Researcher: This site mixes charged side chains with small greasy patches along strands and loops, so an antibody has to satisfy both while finding partners for exposed backbone. The target is a WG repeat-containing protein from Anaerotignum sp.

Target sequence: MGYQGIYRYYDKNGEISRETYELQSGFSEGLSAVLDKETGKYGYADEKGNMVISPTFDYAERFQDGYAVVKQIIPNENGIRTVKVGVIKNPLMR

Starting Fv: VH: QVQLVQSGAEVKKPGSSVKVSCKASGGSSSSFIYHISWVRQAPGQGLEWMGGIVRTRGTTNYAQKFQGRVTITADESTSTAYMELSSLRSEDTAVYYCARARDSGVLPVWGQGTTVTVSS VL: DIQMTQSPSSVSTSVGDRVTITCRASQDIDIFLAWYQQKPGKAPKLLIYDTERLQSGVPSRFSGSGSGTDFTLTISTLQPEDFATYYCQQSRTDLLTFGGGTKVDIK

A model of the two together, with the target as the first chain:
């Protein structure tokens, strides 16, 4: 099954357009990375299509063992871009 | 889906100025804050970045080669960016592109190009 | 300014061949390197960003690699629609620069 196409994503105010988002790899631990095609940023959506983590990362891996590796491109004080690597905890887990 | 539509071709005399417009359209998106770069390409030549607006930092940057001759502006109310190049010379004959940049400086969306011909 | 040196300037090749294009930055640009394809009379098209990330809709025969100052675009099995000019572009800072381009022509 392809993960390219139209999916329903929800926020607290209702359905978000799926034409803007592209599912990346499928679900792991209840979440899948989703690309916002307008911004080039990744977030995570659940299996019901709810956006659980808003698109803020420049790179997002699958959740594994309760965590996922993410990256952000951050301009420093001088406007020079750097990559910040982080690990986030699955918000669906205690 | 955002599209960039540029103003039409221009024929100019040396010493004059040209102002090219670049209108963002498509959808009812509220993303009126964007980064716009201007890139030109002379006949048979490569791509040459001229400058751009980075709205998340409130800055406008120009390549050193064009500093003092190029002015890049934007009008959010019309979703239109402008590039004005003054003191035109024959070597300014080129296709001028606008492109929407991501925060990373990558250019995923390009206008169709505007041909500017500078001839005596 | 960060200068981008692209090589070769042109290559004559055949459908099915593997094509490798290189780009060298005058100083460390980390991963902030993009690749574009341009066909005559058309605007450039983004292929790869952040060195190795494939833009949506771009075929998987395109790949990018490198870091720091040396970067490579690879077309694993050239298709007829891949005859075009390719440009690298750095975005380490807001002062963007392009490489000189590589024209990929039919042999």
């Amino acid at each position: 099954m392809g993960y390219q196409g139209i999916y329903r994503y929800y926020d607290k105010n209702g359905e978000i357009s799926r034409e803007t988002y592209e599912l990346q790899s499928g679900f792991s631990e209840g979440l899948s990375a989703v690309l916002d095609k307008e911004t080039g940023k990744y977030g995570y959506a659940d299996e019901k299509g709810n956006m659980v983590i808003s698109p803020t990362f420049d790179y997002a891996e699958r959740f594994q063992d309760g965590y996922a590796v993410v990256k952000q491109i951050i301009p420093n004080e001088n406007g020079i871009r750097t990559v910040k690597v982080g690990v986030i905890k699955n918000p669906l887990m205690r | 889906q955002v599209q960039l539509v540029q103003s039409g071709a221009e024929v100019k005399k040396p010493g004059s100025s040209v102002k090219v417009s670049c209108k963002a359209s498509g959808g009812s998106s509220s993303s009126f804050i964007y980064h716009i770069s201007w890139v030109r390409q002379a006949p048979g030549q490569g791509l040459e970045w001229m400058g751009g607006i980075v709205r998340t930092r409130g800055t406008t940057n120009y390549a050193q080669k064009f500093q003092g001759r190029v002015t890049i502006t934007a009008d959010e109310s019309t979703s239109t960016a402008y590039m004005e190049l003054s003191s035109l010379r024959s070597e300014d004959t080129a296709v001028y592109y606008c492109a929407r940049a991501r925060d990373s400086g990558v250019l995923p969306v390009w206008g169709q190009g505007t041909t500017v011909t500078v001839s005596s | 300014d960060i200068q981008m040196t692209q090589s070769p300037s042109s290559v004559s090749t055949s459908v099915g061949d593997r094509v490798t294009i290189t780009c060298r930055a005058s100083q460390d640009i980390d991963i902030f390197l993009a690749w574009y394809q341009q066909k005559p009379g058309k605007a450039p098209k983004l292929l790869i960003y952040d060195t190795e990330r494939l833009q949506s809709g771009v075929p998987s025969r395109f790949s990018g690699s490198g870091s720091g100052t040396d970067f490579t675009l690879t077309i694993s099995t050239l298709q007829p629609e891949d005859f075009a000019t390719y440009y690298c572009q750095q975005s380490r800072t807001d002062l963007l620069t392009f490489g000189g381009g590589t024209k990929v022509d039919i042999k």

Modeller: Every structure and binding outcome here is computed, and none is measured. HC and LC are the heavy and light chains, each numbered sequentially, and residues without a chain label are the target's. Each mutant is compared with the parent, the best design so far.

Researcher: HC D103 in CDR-H3 and LC S91 in CDR-L3 hydrogen-bond to R81 through their backbones, and LC S56 in CDR-L2 bonds to E22. True or false: HC D103→E + LC S56→E + LC S91→N would boost predicted affinity.

Modeller: False; it goes down. Both R81 bonds survive, but LC E56 trades E22 for a salt bridge with K37, and HC R102 loses G40. An acid may be unwelcome near the acidic E22.

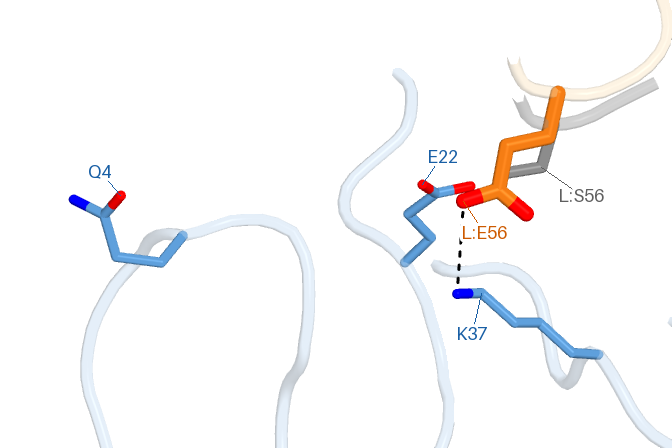
LC S56→E with Q4, E22 and K37, showing the old side chain in gray, the new in orange and the target's residues in blue. Here and below, any dashes link polar atoms that lie close in one sampled model; the text follows the consensus of the predictions, so the two can differ.

Researcher: HC R102 in CDR-H3 rests on T39 and G40. LC F32 in CDR-L1 covers I73, R81, T82 and V83, and LC T93's backbone bonds to R81. Is predicted binding gained or reduced with HC R102→Y + LC F32→L + LC T93→S?

Modeller: Gained, by a lot, and this becomes the parent. HC Y102 lies against K37, T39 and G40 and hydrogen-bonds to K37's backbone. LC L32 gives up only T82, LC S93 keeps its bond, and LC D30 now meets V83. A flat ring with a hydroxyl plausibly suits the K37 loop, though the credit is shared.

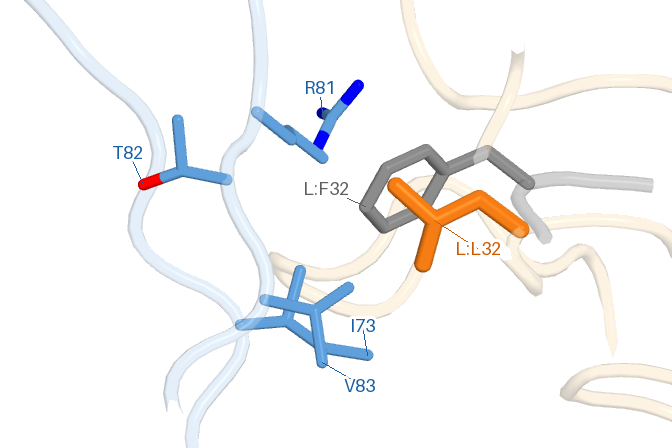
LC F32→L with I73, R81, T82 and V83.

Researcher: HC R55 in CDR-H2 has no lasting contact. In CDR-L3, LC R92 touches I80 and pairs backbones with R81, while LC D94 pairs with G79 and salt-bridges R81. Is predicted binding preserved in HC R55→I + LC R92→P + LC D94→G?

Modeller: No, it's greatly reduced, and no reliable complex emerges. Proline restricts the backbone and lacks an amide hydrogen, so it may disrupt that pairing.

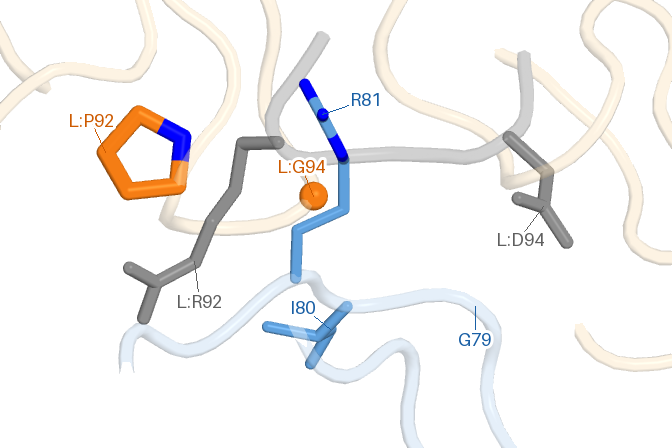
LC R92→P + LC D94→G with G79, I80 and R81.

Researcher: Take HC R55→E + HC Y102→Q + LC R92→M, changing that idle arginine, the ring on the K37 loop and the I80 contact. Is it a predicted improvement or a regression?

Modeller: A large regression. LC M92 keeps arginine's contacts and HC E55 stays idle, but HC Q102 only grazes the loop, and LC R53 loses its bond to Y59. Losing the ring is the likeliest cause.

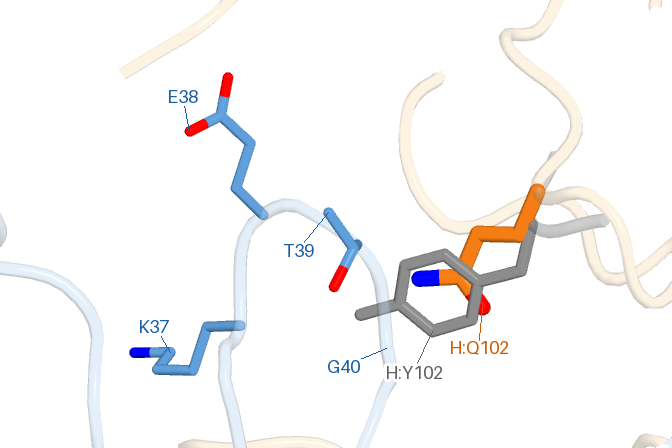
HC Y102→Q with K37, E38, T39 and G40.

Researcher: HC F32 in CDR-H1 leans on E38, HC Y102 on the same loop, and LC L32 on I73, R81 and V83. True or false: HC F32→T + HC Y102→L + LC L32→K would raise predicted affinity.

Modeller: False; it falls steeply, leaving the docking uncertain. Both rings leave the loop, and lysine brings positive charge to a greasy patch beside R81. Either could be responsible.

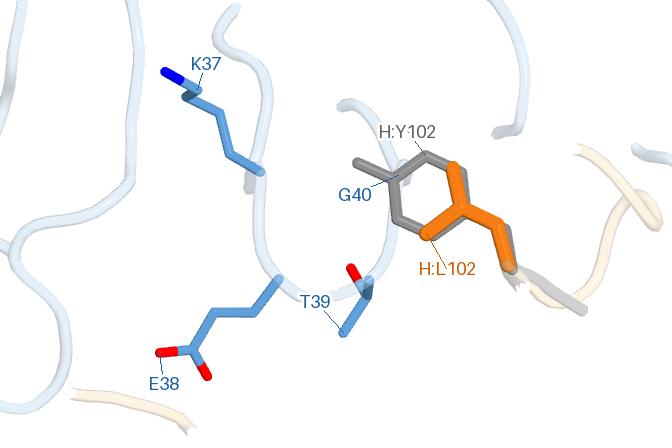
HC Y102→L, laid onto the parent's pose, with K37, E38, T39 and G40.

Researcher: HC D103 and LC S93 make backbone bonds to R81, which HC G105 just brushes. Does HC D103→Y + HC G105→W + LC S93→H gain or lose predicted binding?

Modeller: It loses heavily, with no trustworthy placement. Three bulkier side chains may crowd the loops gathered around R81.

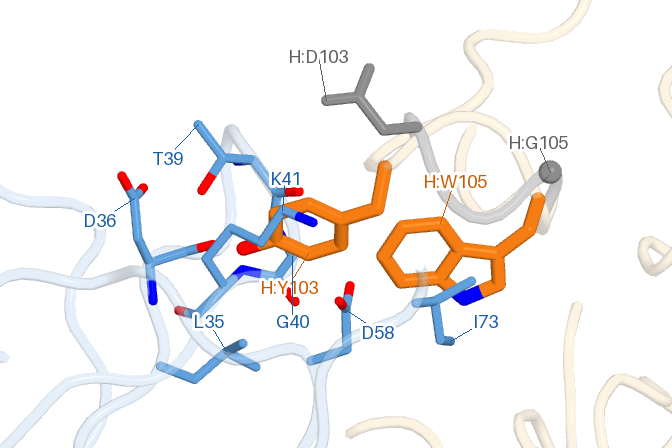
HC D103→Y + HC G105→W, laid onto the parent's pose, with T39, G40, K41, D58 and I73.

Researcher: HC R55 is idle, LC S56 bonds to E22, and LC S93 to R81. Does predicted binding hold up in HC R55→P + LC S56→N + LC S93→N?

Modeller: No, it's reduced. Both asparagines keep those bonds, HC P55 stays idle, and HC T56 picks up P75, so the contacts don't explain the drop.

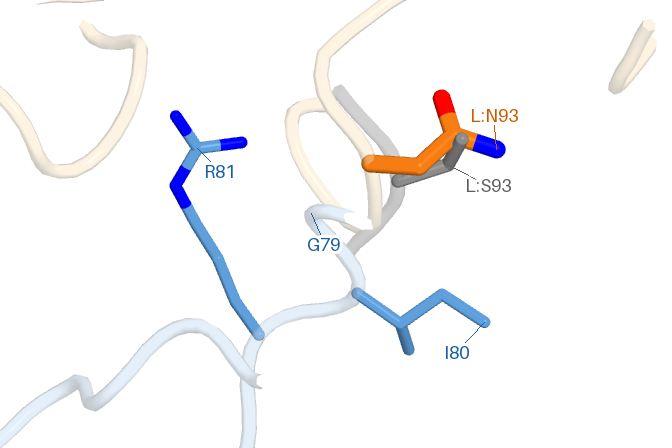
LC S93→N with G79, I80 and R81.

Researcher: LC D30 in CDR-L1 sits on V83, while LC R92 and LC S93 hold I80 and R81. Is LC D30→N + LC R92→Y + LC S93→A a predicted improvement or a regression?

Modeller: Neither; it performs on par, so the parent stays. All three keep their contacts, though LC L32 slips off R81. Backbone bonds can outlast a side-chain swap, which probably explains the tolerance.

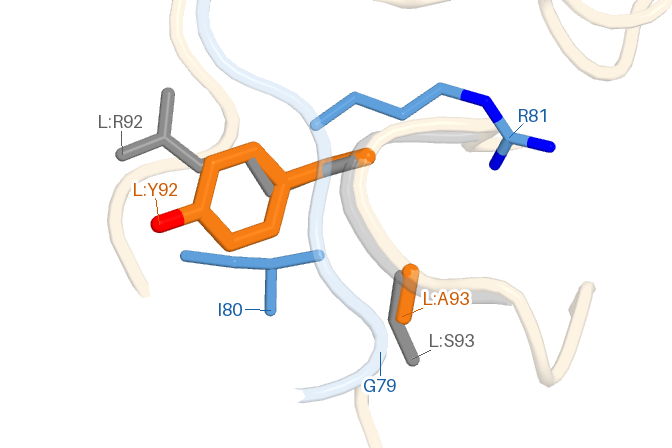
LC R92→Y + LC S93→A with G79, I80 and R81.

Researcher: HC Y102 covers the K37 loop, LC L32 the I73 patch, and LC D94 salt-bridges R81. True or false: HC Y102→R + LC L32→I + LC D94→A would strengthen predicted binding.

Modeller: False; it weakens. LC I32 packs much as leucine does, and LC A94 keeps G79 without the salt bridge. HC R102 reaches only T39, bonds to E38, Y42 and Y59 vanish elsewhere, and LC D50 nears the like-charged D58. Poorer coverage of the loop probably contributes.

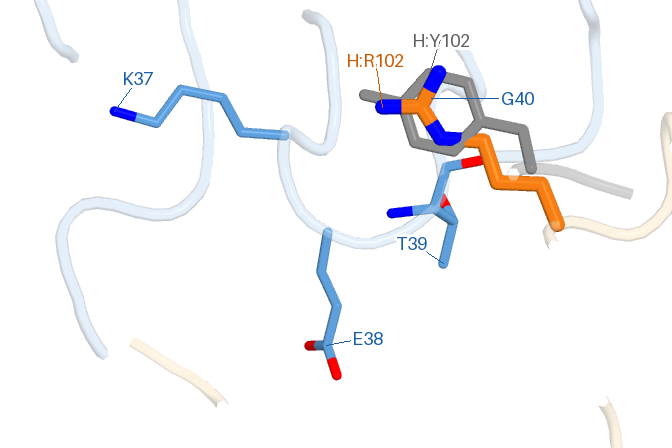
HC Y102→R with K37, E38, T39 and G40.

Researcher: HC G27 in CDR-H1 skims E38, and LC D30 and LC L32 share V83. Is predicted binding gained or reduced with HC G27→W + LC D30→E + LC L32→E?

Modeller: Sharply reduced, with no dependable pose. Burying glutamate against I73 and V83 would be costly, and tryptophan may not fit where glycine does.

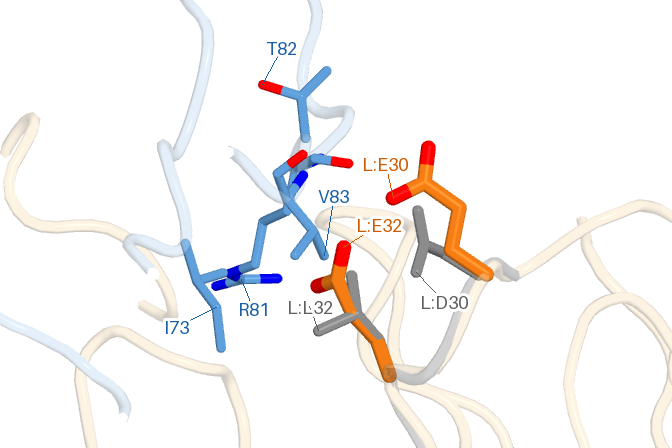
LC L32→E + LC D30→E, laid onto the parent's pose, with I73, R81, T82 and V83.

Researcher: HC D103 and LC S91 make backbone bonds to R81, and framework residue LC Y49 hydrogen-bonds to Y42. Is predicted binding preserved in HC D103→E + LC Y49→I + LC S91→N?

Modeller: Preserved and improved, making this the parent. The R81 bonds persist, and HC E103 adds a salt bridge with K41, plausibly through glutamate's longer reach. LC I49 loses Y42, and LC R53 its bond to Y59. Two of these mutations also appear in the first mutant, which casts suspicion on LC S56→E there, although the backgrounds differ.

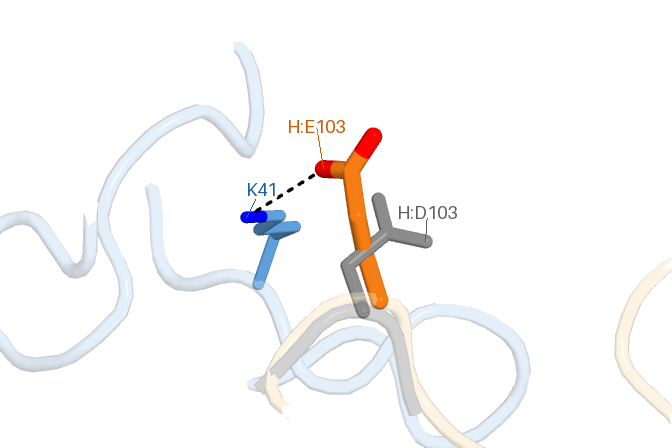
HC D103→E with K41.

Researcher: HC G26 in CDR-H1 has no stable contact, LC R92 touches I80, and LC D94 holds G79 and R81. Is HC G26→T + LC R92→G + LC D94→L a predicted step forward or back?

Modeller: Neither; it's about level, and the parent stays. The I80 contact, the R81 salt bridge and an HC S28 bond to E38 go, but both backbone pairings remain. LC L94 adds packing on P75, which may compensate.

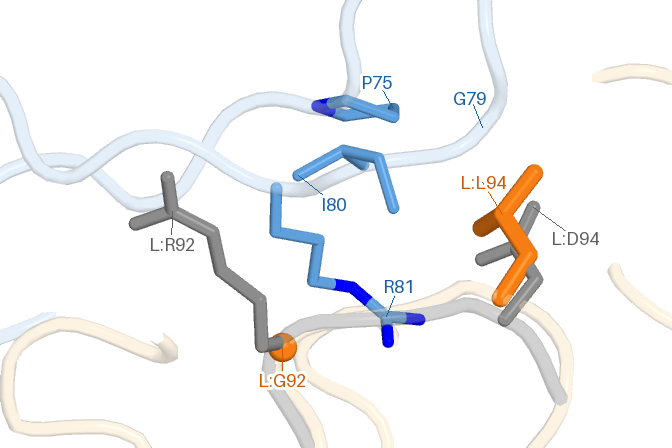
LC D94→L + LC R92→G with P75, G79, I80 and R81.

Researcher: HC Y34 in CDR-H1, and HC T56 and HC T60 in CDR-H2, make no consistent contact. True or false: HC Y34→L + HC T56→S + HC T60→I would boost predicted affinity.

Modeller: False; it stays about level, so nothing carries forward. Only HC S56 even grazes the target, at P75, so these positions seem peripheral.

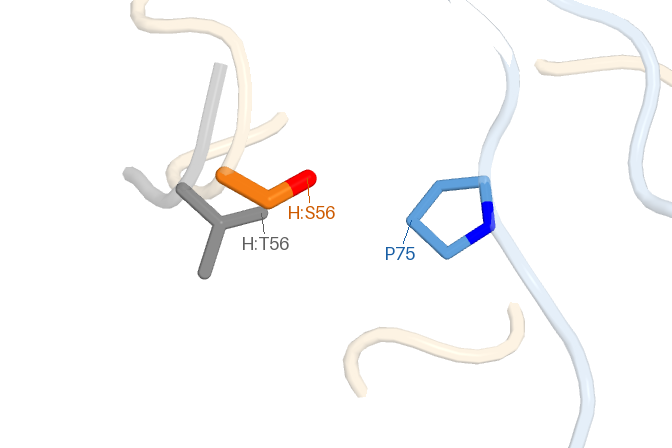
HC T56→S with P75.

Researcher: HC Y102 covers the K37 loop, HC E103 salt-bridges K41, and LC S93 bonds to R81. Is predicted binding gained or reduced with HC Y102→R + HC E103→A + LC S93→T?

Modeller: Greatly reduced. The backbone bonds to R81 remain, but HC R102 misses K37 and HC A103 cannot pair with K41. Trading an acid away and adding a base probably suits these lysines poorly.

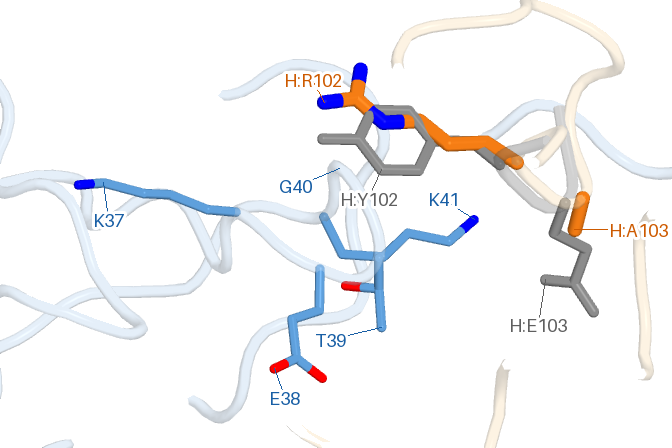
HC Y102→R + HC E103→A with K37, E38, T39, G40 and K41.

Researcher: HC G26 is idle, LC L32 touches I73, R81 and V83, and LC S56 bonds to E22. Is predicted binding preserved in HC G26→R + LC L32→I + LC S56→N?

Modeller: No, it's reduced. LC N56 keeps E22 and LC R92 adds a bond to R81's backbone, but LC I32 misses I73 and HC S28 loses a bond to E38. Isoleucine's branching may fit less reliably, though the cause is unresolved.

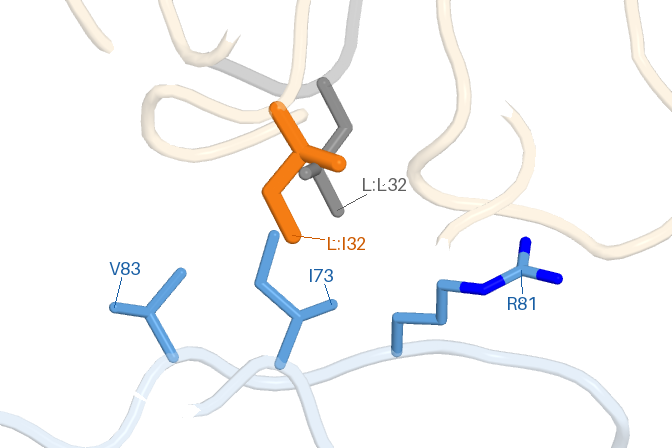
LC L32→I with I73, R81 and V83.

Researcher: HC Y102 lies on the K37 loop, LC D50 in CDR-L2 brushes I73, and LC S93 bonds to R81. Is HC Y102→L + LC D50→N + LC S93→R a predicted improvement or a regression?

Modeller: A large regression. LC R93 keeps its bond and adds I80, and LC N50 skims D58 and I73. But HC L102 hardly reaches the loop and HC E103 loses K41, suggesting that greasiness alone cannot replace tyrosine.

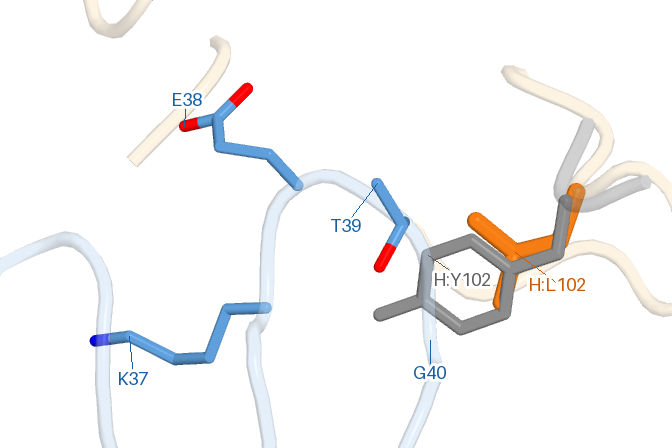
HC Y102→L with K37, E38, T39 and G40.

Researcher: Which design comes out best?

Modeller: The one carrying HC R102→Y + HC D103→E + LC F32→L + LC Y49→I + LC S91→N + LC T93→S. It is predicted to bind far better than the start, with a confidently modelled interface.

Final Fv: VH: QVQLVQSGAEVKKPGSSVKVSCKASGGSSSSFIYHISWVRQAPGQGLEWMGGIVRTRGTTNYAQKFQGRVTITADESTSTAYMELSSLRSEDTAVYYCARAYESGVLPVWGQGTTVTVSS VL: DIQMTQSPSSVSTSVGDRVTITCRASQDIDILLAWYQQKPGKAPKLLIIDTERLQSGVPSRFSGSGSGTDFTLTISTLQPEDFATYYCQQNRSDLLTFGGGTKVDIK

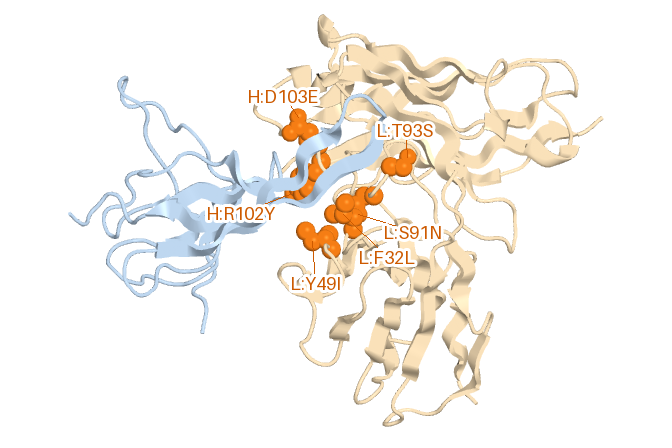
The final complex, with the target pale blue, the binder pale orange and side chains that differ from the start as orange spheres.

Researcher: So what does this target want from a binder?

Modeller: The predictions favor surrounding R81 with backbone hydrogen bonds from HC 103 and 104 and LC 91 to 93, with LC 94 pairing to G79. Side chains at LC 92 to 94 can vary, but proline at LC 92 and added bulk around HC 103 and 105 look risky.

They favor tyrosine at HC 102 on the K37 loop, since every mutant replacing it fares worse, along with glutamate at HC 103 for K41. LC 32 seems to want leucine against I73 and V83, with no charge, and LC 56 a serine facing E22. No mutation appears alone, so each preference is an inference from combinations.